Target, a LynD/TruD winged helix-turn-helix-like domain-containing protein from Microcystis (possibly just one domain of it): MFNQLDWNPAYSIETLEPNTVFFLSERESICFQEPLYYRLVRLIDGQRNLDEIIDILQLEFLQNQEINPNNPNSFAVIINYSLAIQKAIFQLYKQGFLLEKKELLPSNLAILCHHLQVSQSQAFERLS

Starting design, an 84-residue minibinder: ELAEFEAELELDRKTKRVYIYNGDEIFAVIEAFVPDDVDDDDDDDLEEVLELALEAALLALFRAARLFRRRGVRIRLSRRVRVR

The binder lays its first helix and neighbouring strands against a mostly helical site. Target F75, I78, I79 and L83 form a greasy patch, bordered by a loop around P69 and an acidic edge at D51 and D55. All structures and outcomes here are computational predictions, judged at the interface rather than measured. Changes always refer to binder residues, and each round is compared with the baseline, the best design up to that point.

Round 1 is A56T, which appears to boost binding in the prediction and becomes the baseline. Both side chains only graze target L83 and Q86 from the binder's helix, and binder F33 loses its contact with target F90, so the contacts don't explain the gain.

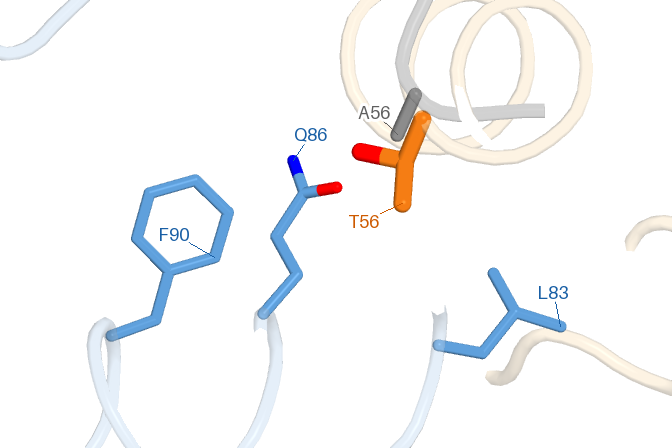
A56T near target L83, Q86 and F90, with the old side chain gray, the new one orange and target residues blue. Each close-up shows one of several predicted models, with close polar atoms joined by dashes; the description keeps to bonds found in a majority of the models.

Round 2 pairs F27L with L77I. The binder is predicted to match the baseline, and neither change is kept. On the third strand, the smaller L27 trades target P72 for I79 but retains F75, A76 and a backbone hydrogen bond to N80, which may be why little changes. Binder position 77 gives up only a faint touch on target F75.

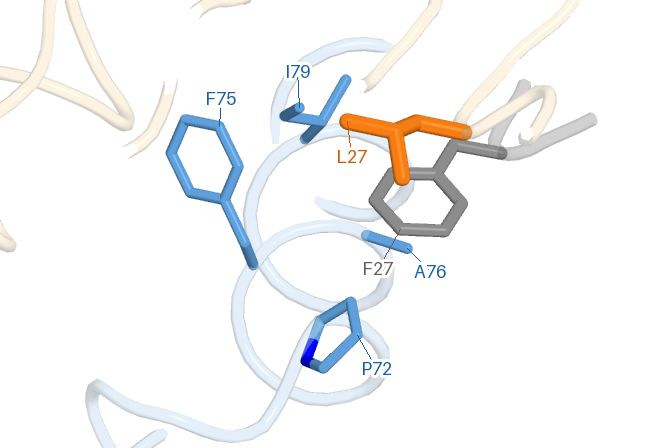
F27L beside target P72, F75, A76 and I79.

With round 3's L59R and L67N, the target is predicted to be engaged better, and both carry forward. Binder L67 lay against target Q58, L59, L62 and I78. Asparagine keeps the L59 contact and hydrogen-bonds to target D55 and Q58, a sensible fit for this polar edge. Binder R63 also gains a salt bridge to target D55. The new R59 only brushes target M1, but the pair can't be separated here.

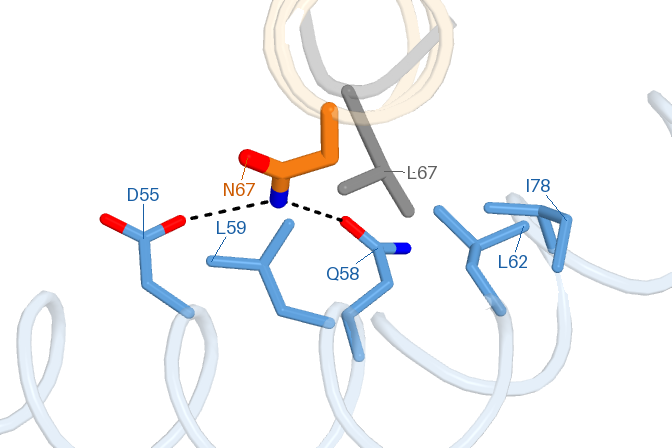
L67N among target D55, Q58, L59, L62 and I78.

Round 4, R59K, probably impairs binding, by a large predicted margin, so arginine stays. Lysine actually forms a salt bridge with target D51. Further along the helix, though, binder N67 loses target D55 and L59, and binder R71 moves its hydrogen bond from the backbone of target L59 to that of L62. The new bridge may come at the price of a less favorable seating for the helix.

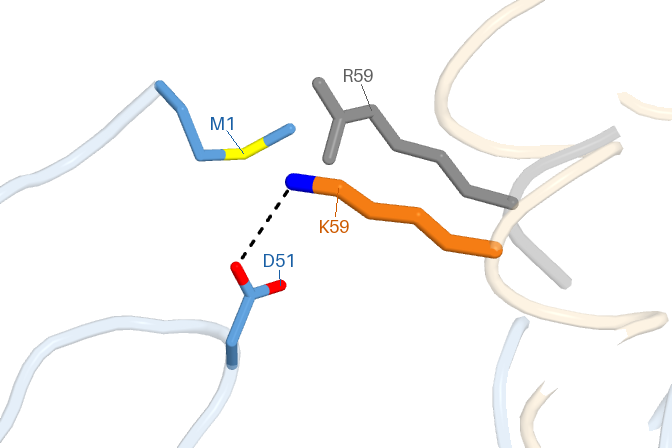
R59K with target M1 and D51.

Round 5 combines F33Y and V73A, both in loops. They appear to boost computed binding and join the baseline. Binder Y33 keeps the contact with target F90 and adds K94, plausibly because a ring with a polar tip suits an aromatic and lysine pair. Binder A73 sits against target P69 just as valine did. Either change could be responsible.

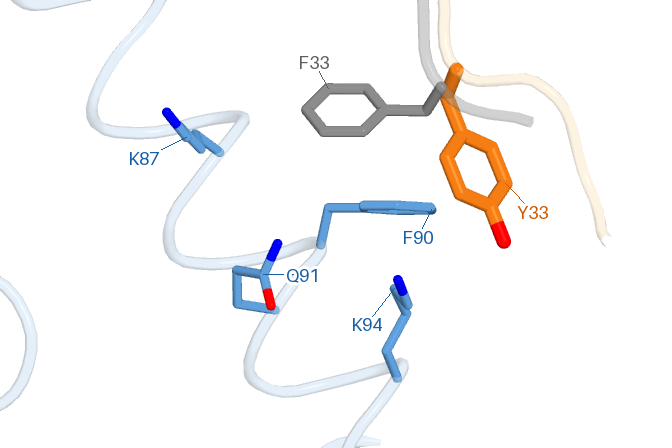
F33Y near target K87, F90, Q91 and K94.

With E25K and F68D in round 6, the binder falls far short of the baseline in the prediction, and both are dropped. No reliable bound arrangement emerges. Binder E25 only skimmed target N73, whereas binder F68 nestled among target L62, I67, P69, S74, F75 and I78. Putting a charge in that largely greasy pocket is the likelier culprit.

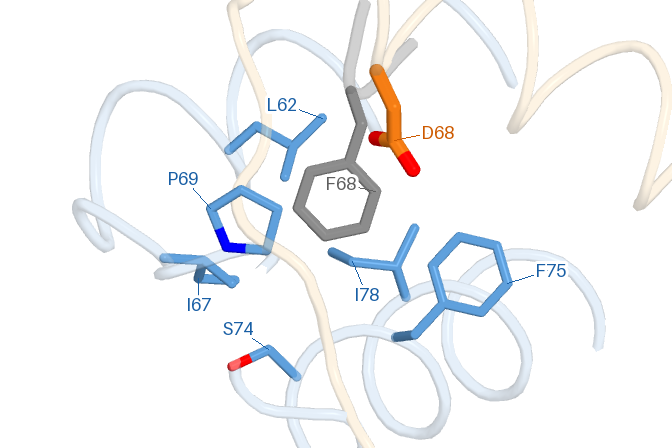
F68D laid onto the earlier pose, among target L62, I67, P69, S74, F75 and I78.

Round 7 brings F5Y and F68M. Modelled engagement of the target improves, and both are kept. On the first strand, Y5 retains target F75, adds P72 and hydrogen-bonds to the backbone of P69. Binder M68 lets go of target I67 and S74 but still meets L62, P69, F75 and I78. A flexible hydrophobic chain seems able to serve this pocket, though the credit can't be divided.

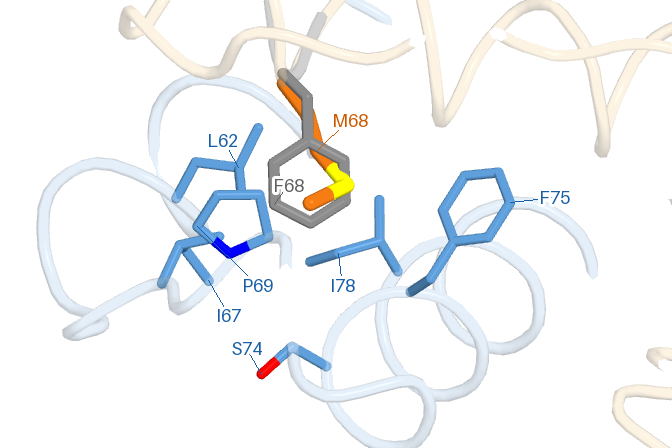
F68M among target L62, I67, P69, S74, F75 and I78.

Round 8, E25M with R70E, is expected to impair binding and is discarded. Binder position 25 had little contact to lose. Binder R70 rested on target L59, while glutamate makes no lasting contact, and binder N67 loses target D55 and L59. An added negative charge may sit poorly toward the target's acidic edge.

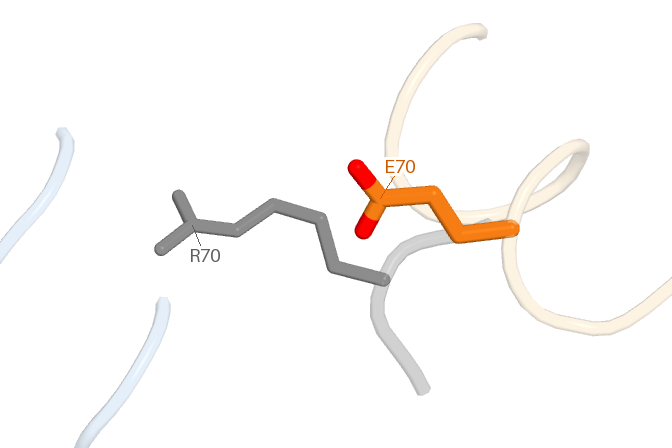
R70E with the old binder laid onto the new pose, and no target residue close enough to draw.

Round 9 is N67T, which appears to compromise predicted binding severely, so asparagine stays. Threonine still hydrogen-bonds to target Q58 and now touches I78, but loses D55 and L59. Binder M68 and R71 lose their holds on target L62 and L59, respectively. A short, branched side chain apparently can't span the partners that the amide does.

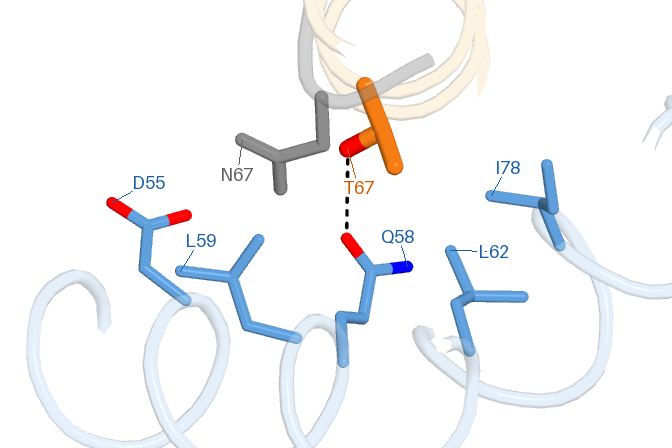
N67T among target D55, Q58, L59, L62 and I78.

With A3Y and L61D in round 10, the binder greatly underperforms the baseline in the model, and neither is kept. The prediction finds no trustworthy placement. Binder A3 sat against target P69 and N70, where tyrosine may be too bulky. Binder L61 touched target F75, a poor neighbour for a carboxylate. Either could do the damage.

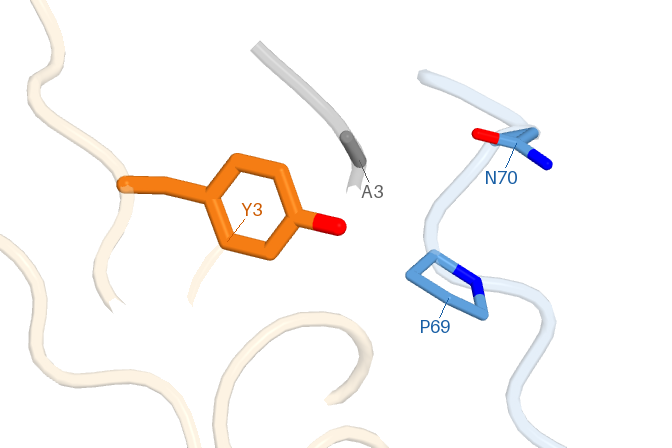
A3Y laid onto the earlier pose, beside target P69 and N70.

Round 11, N67V, leaves the target far less well engaged in the prediction and is rejected. Valine touches target I78 but can't hydrogen-bond to D55 or Q58, and binder R70 and R71 lose contacts with target L59. Since threonine also fares badly, the position seems to need asparagine's reach and shape as well as its polarity.

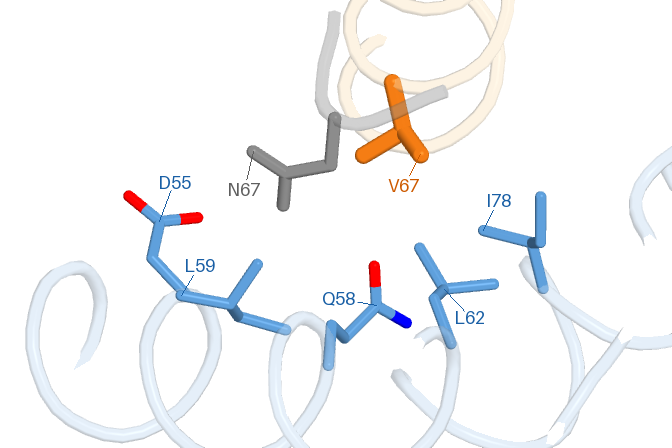
N67V among target D55, Q58, L59, L62 and I78.

Round 12 pairs L61M with M68F, which probably impairs binding according to the model, so the baseline stands. Binder M61 only grazes target F75 and I79, where leucine sat firmly on F75. Binder F68 regains target I67 and S74, so touching more residues is no guarantee of a gain. The cost could lie at either position.

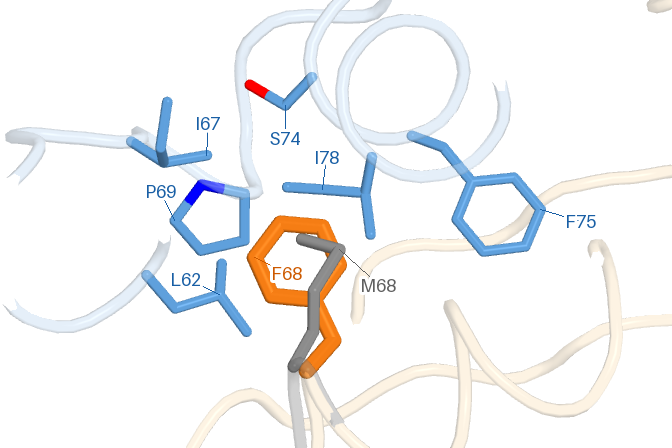
M68F among target L62, I67, P69, S74, F75 and I78.

Round 13's A3D, N67L and M68Y appear to compromise computed binding heavily, and all are dropped. No dependable pose results. Together they put a charge by the target's P69 loop, remove the amide that bonds to target D55 and Q58, and bring a hydroxyl into the greasy pocket. No single change can be blamed.

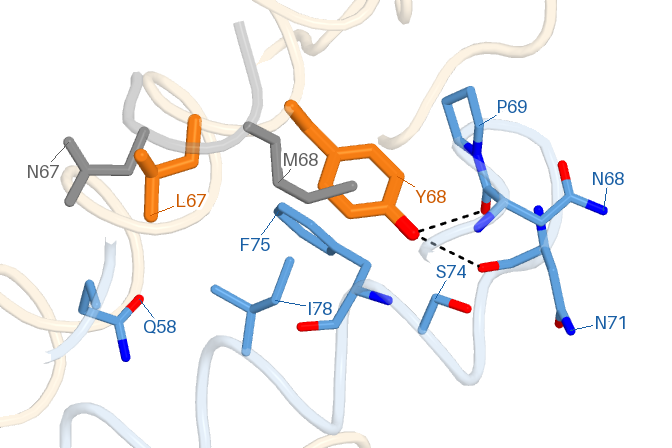
M68Y and N67L near target Q58, P69, S74, F75 and I78.

With A7T, D44A and R63S in round 14, the binder is predicted to outperform the baseline, and all three carry forward. Binder positions 7 and 44 make no consistent target contact before or after. Binder S63 gives up arginine's salt bridges to target D51 and D55 and its packing on I54 and Q58, and hydrogen-bonds to S82 instead. Meanwhile binder T56 engages target Q86 and binder R59 reaches target L50. The smaller residue may let the helix settle closer, although R63S isn't tested alone.

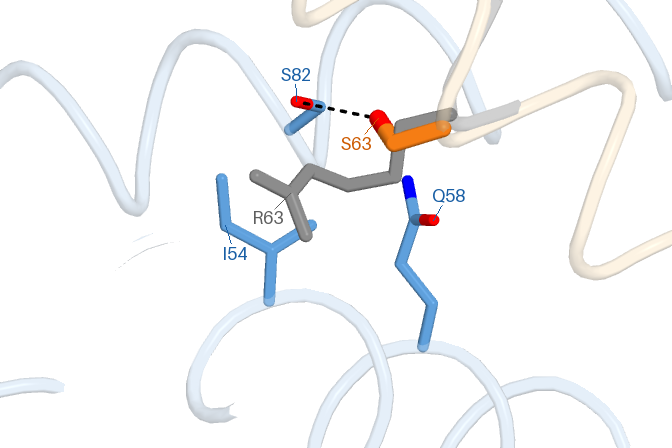
R63S with the old binder laid onto the new pose, near target I54, Q58 and S82.

Round 15, R17A with L61V, gives poorer modelled engagement of the target and is not kept. Binder position 17, on the second strand, is out of contact either way. Binder V61 only brushes target F75 and I79. Methionine did the same, which suggests that leucine's shape is what meets F75 well.

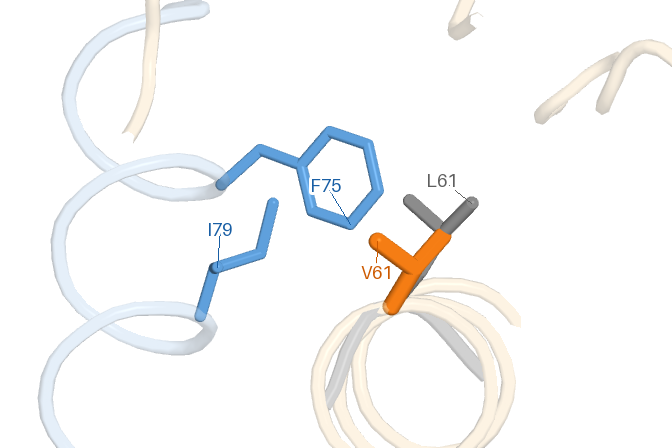
L61V beside target F75 and I79.

Round 16 is Y5F, which probably weakens binding as computed, so tyrosine stays. Phenylalanine keeps target P72 and F75 and adds N71, but binder N67 loses its hydrogen bond to target D55 and its packing on D55 and Q58. Y5 shows no hydrogen bond to target P69 in this baseline, so the hydroxyl's benefit may be indirect, through how the binder sits.

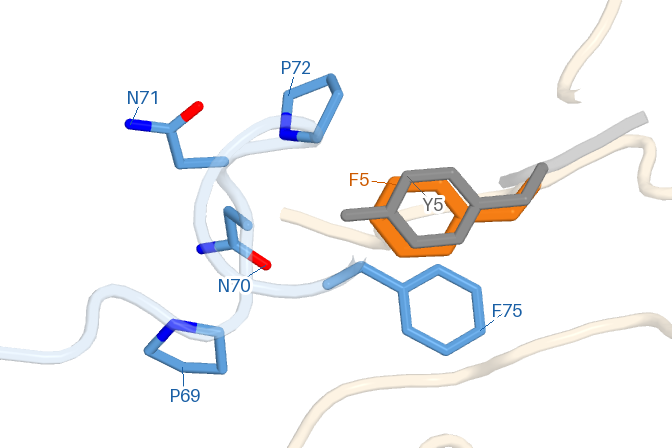
Y5F near target P69, N70, N71, P72 and F75.

Round 17 combines F27L and A64S, which appear to compromise predicted binding badly and are discarded. Binder L27 loses target P72. Binder S64 stays against target F75, I78 and I79 and adds hydrogen bonds to Q58 and the I78 backbone, but binder N67, M68 and R71 each lose packing. Given the neutral outcome of round 2, I suspect the hydroxyl crowds a snug hydrophobic spot.

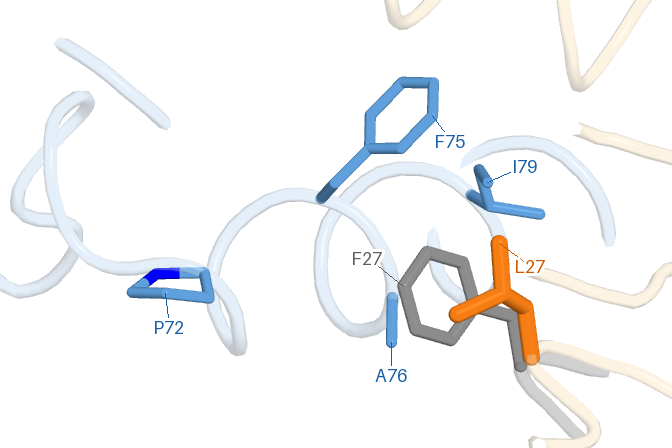
F27L beside target P72, F75, A76 and I79.

With Y5F and F27L in round 18, the binder underperforms the baseline in the prediction, and neither is adopted. Binder L27 again loses target P72, and binder N67 loses the same contacts as with Y5F alone, despite small gains along the strands. The result resembles round 16, which further points to A64S for the larger drop in round 17.

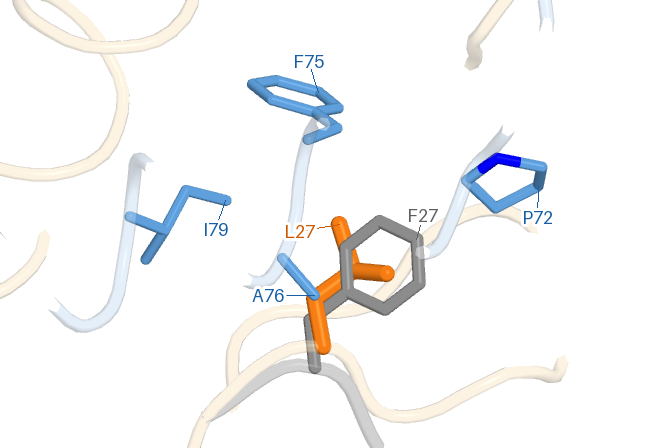
F27L with target P72, F75, A76 and I79.

Round 19, R66M with M68Y, leaves the target far more poorly engaged in the model, and the baseline stands. No credible bound structure emerges. Methionine can't replace binder R66's salt bridge to target D55, and tyrosine may be too large or polar for the pocket by target L62 and F75. Round 13 also contains Y68 and has no reliable pose, but neither round isolates it.

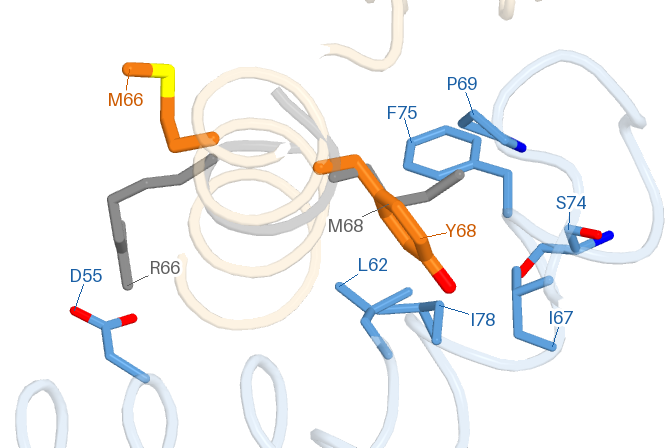
M68Y and R66M laid onto the earlier pose, near target D55, L62, P69, F75 and I78.

The overall best is the round 14 design, carrying F5Y, A7T, F33Y, D44A, A56T, L59R, R63S, L67N, F68M and V73A. It has a confidently modelled interface and is predicted to bind far better than the start.

Final design: ELAEYETELELDRKTKRVYIYNGDEIFAVIEAYVPDDVDDDDDADLEEVLELALETALRALFSAARNMRRRGARIRLSRRVRVR

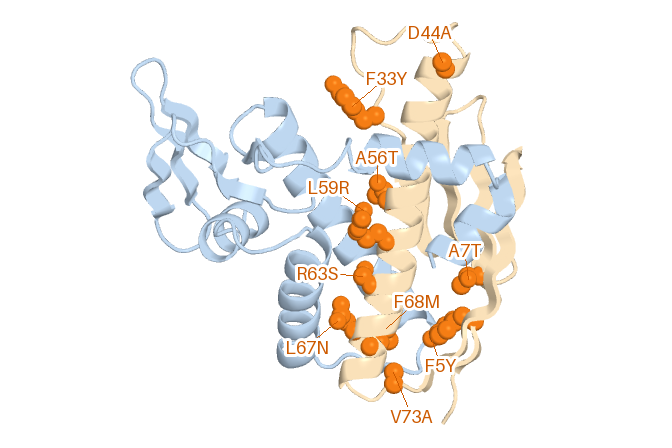
The whole final complex, with the target pale blue, the binder pale orange and side chains that differ from the start as orange spheres.

The predictions favor a hydrophobic cover over target F75, I78, I79 and L83. That means leucine at binder 61, a small alanine at 64 and methionine at 68, supported by F27, I30, A60, A65 and L77, with leucine seemingly tolerable at 27. They favor tyrosine at binder 5, against target P72 and F75, and the best design has another at 33, against target F90 and K94.

Along the polar edge, they favor asparagine at binder 67 for target D55 and Q58, and arginine over lysine at 59, by target D51. Binder arginines 66 and 70 pair with target D55, R71 holds target L59 and L62, and a small serine at 63 reaches target S82.

The clearest things to avoid are threonine or valine at binder 67, lysine at 59 and phenylalanine at 5, each tested alone. Combined changes also argue against acids at 61, 68 or 70, serine at 64, tyrosine at 68, and bulk or charge at 3. An extra salt bridge or hydrogen bond doesn't seem to pay here when the binder's helix loses contacts around positions 67 to 71.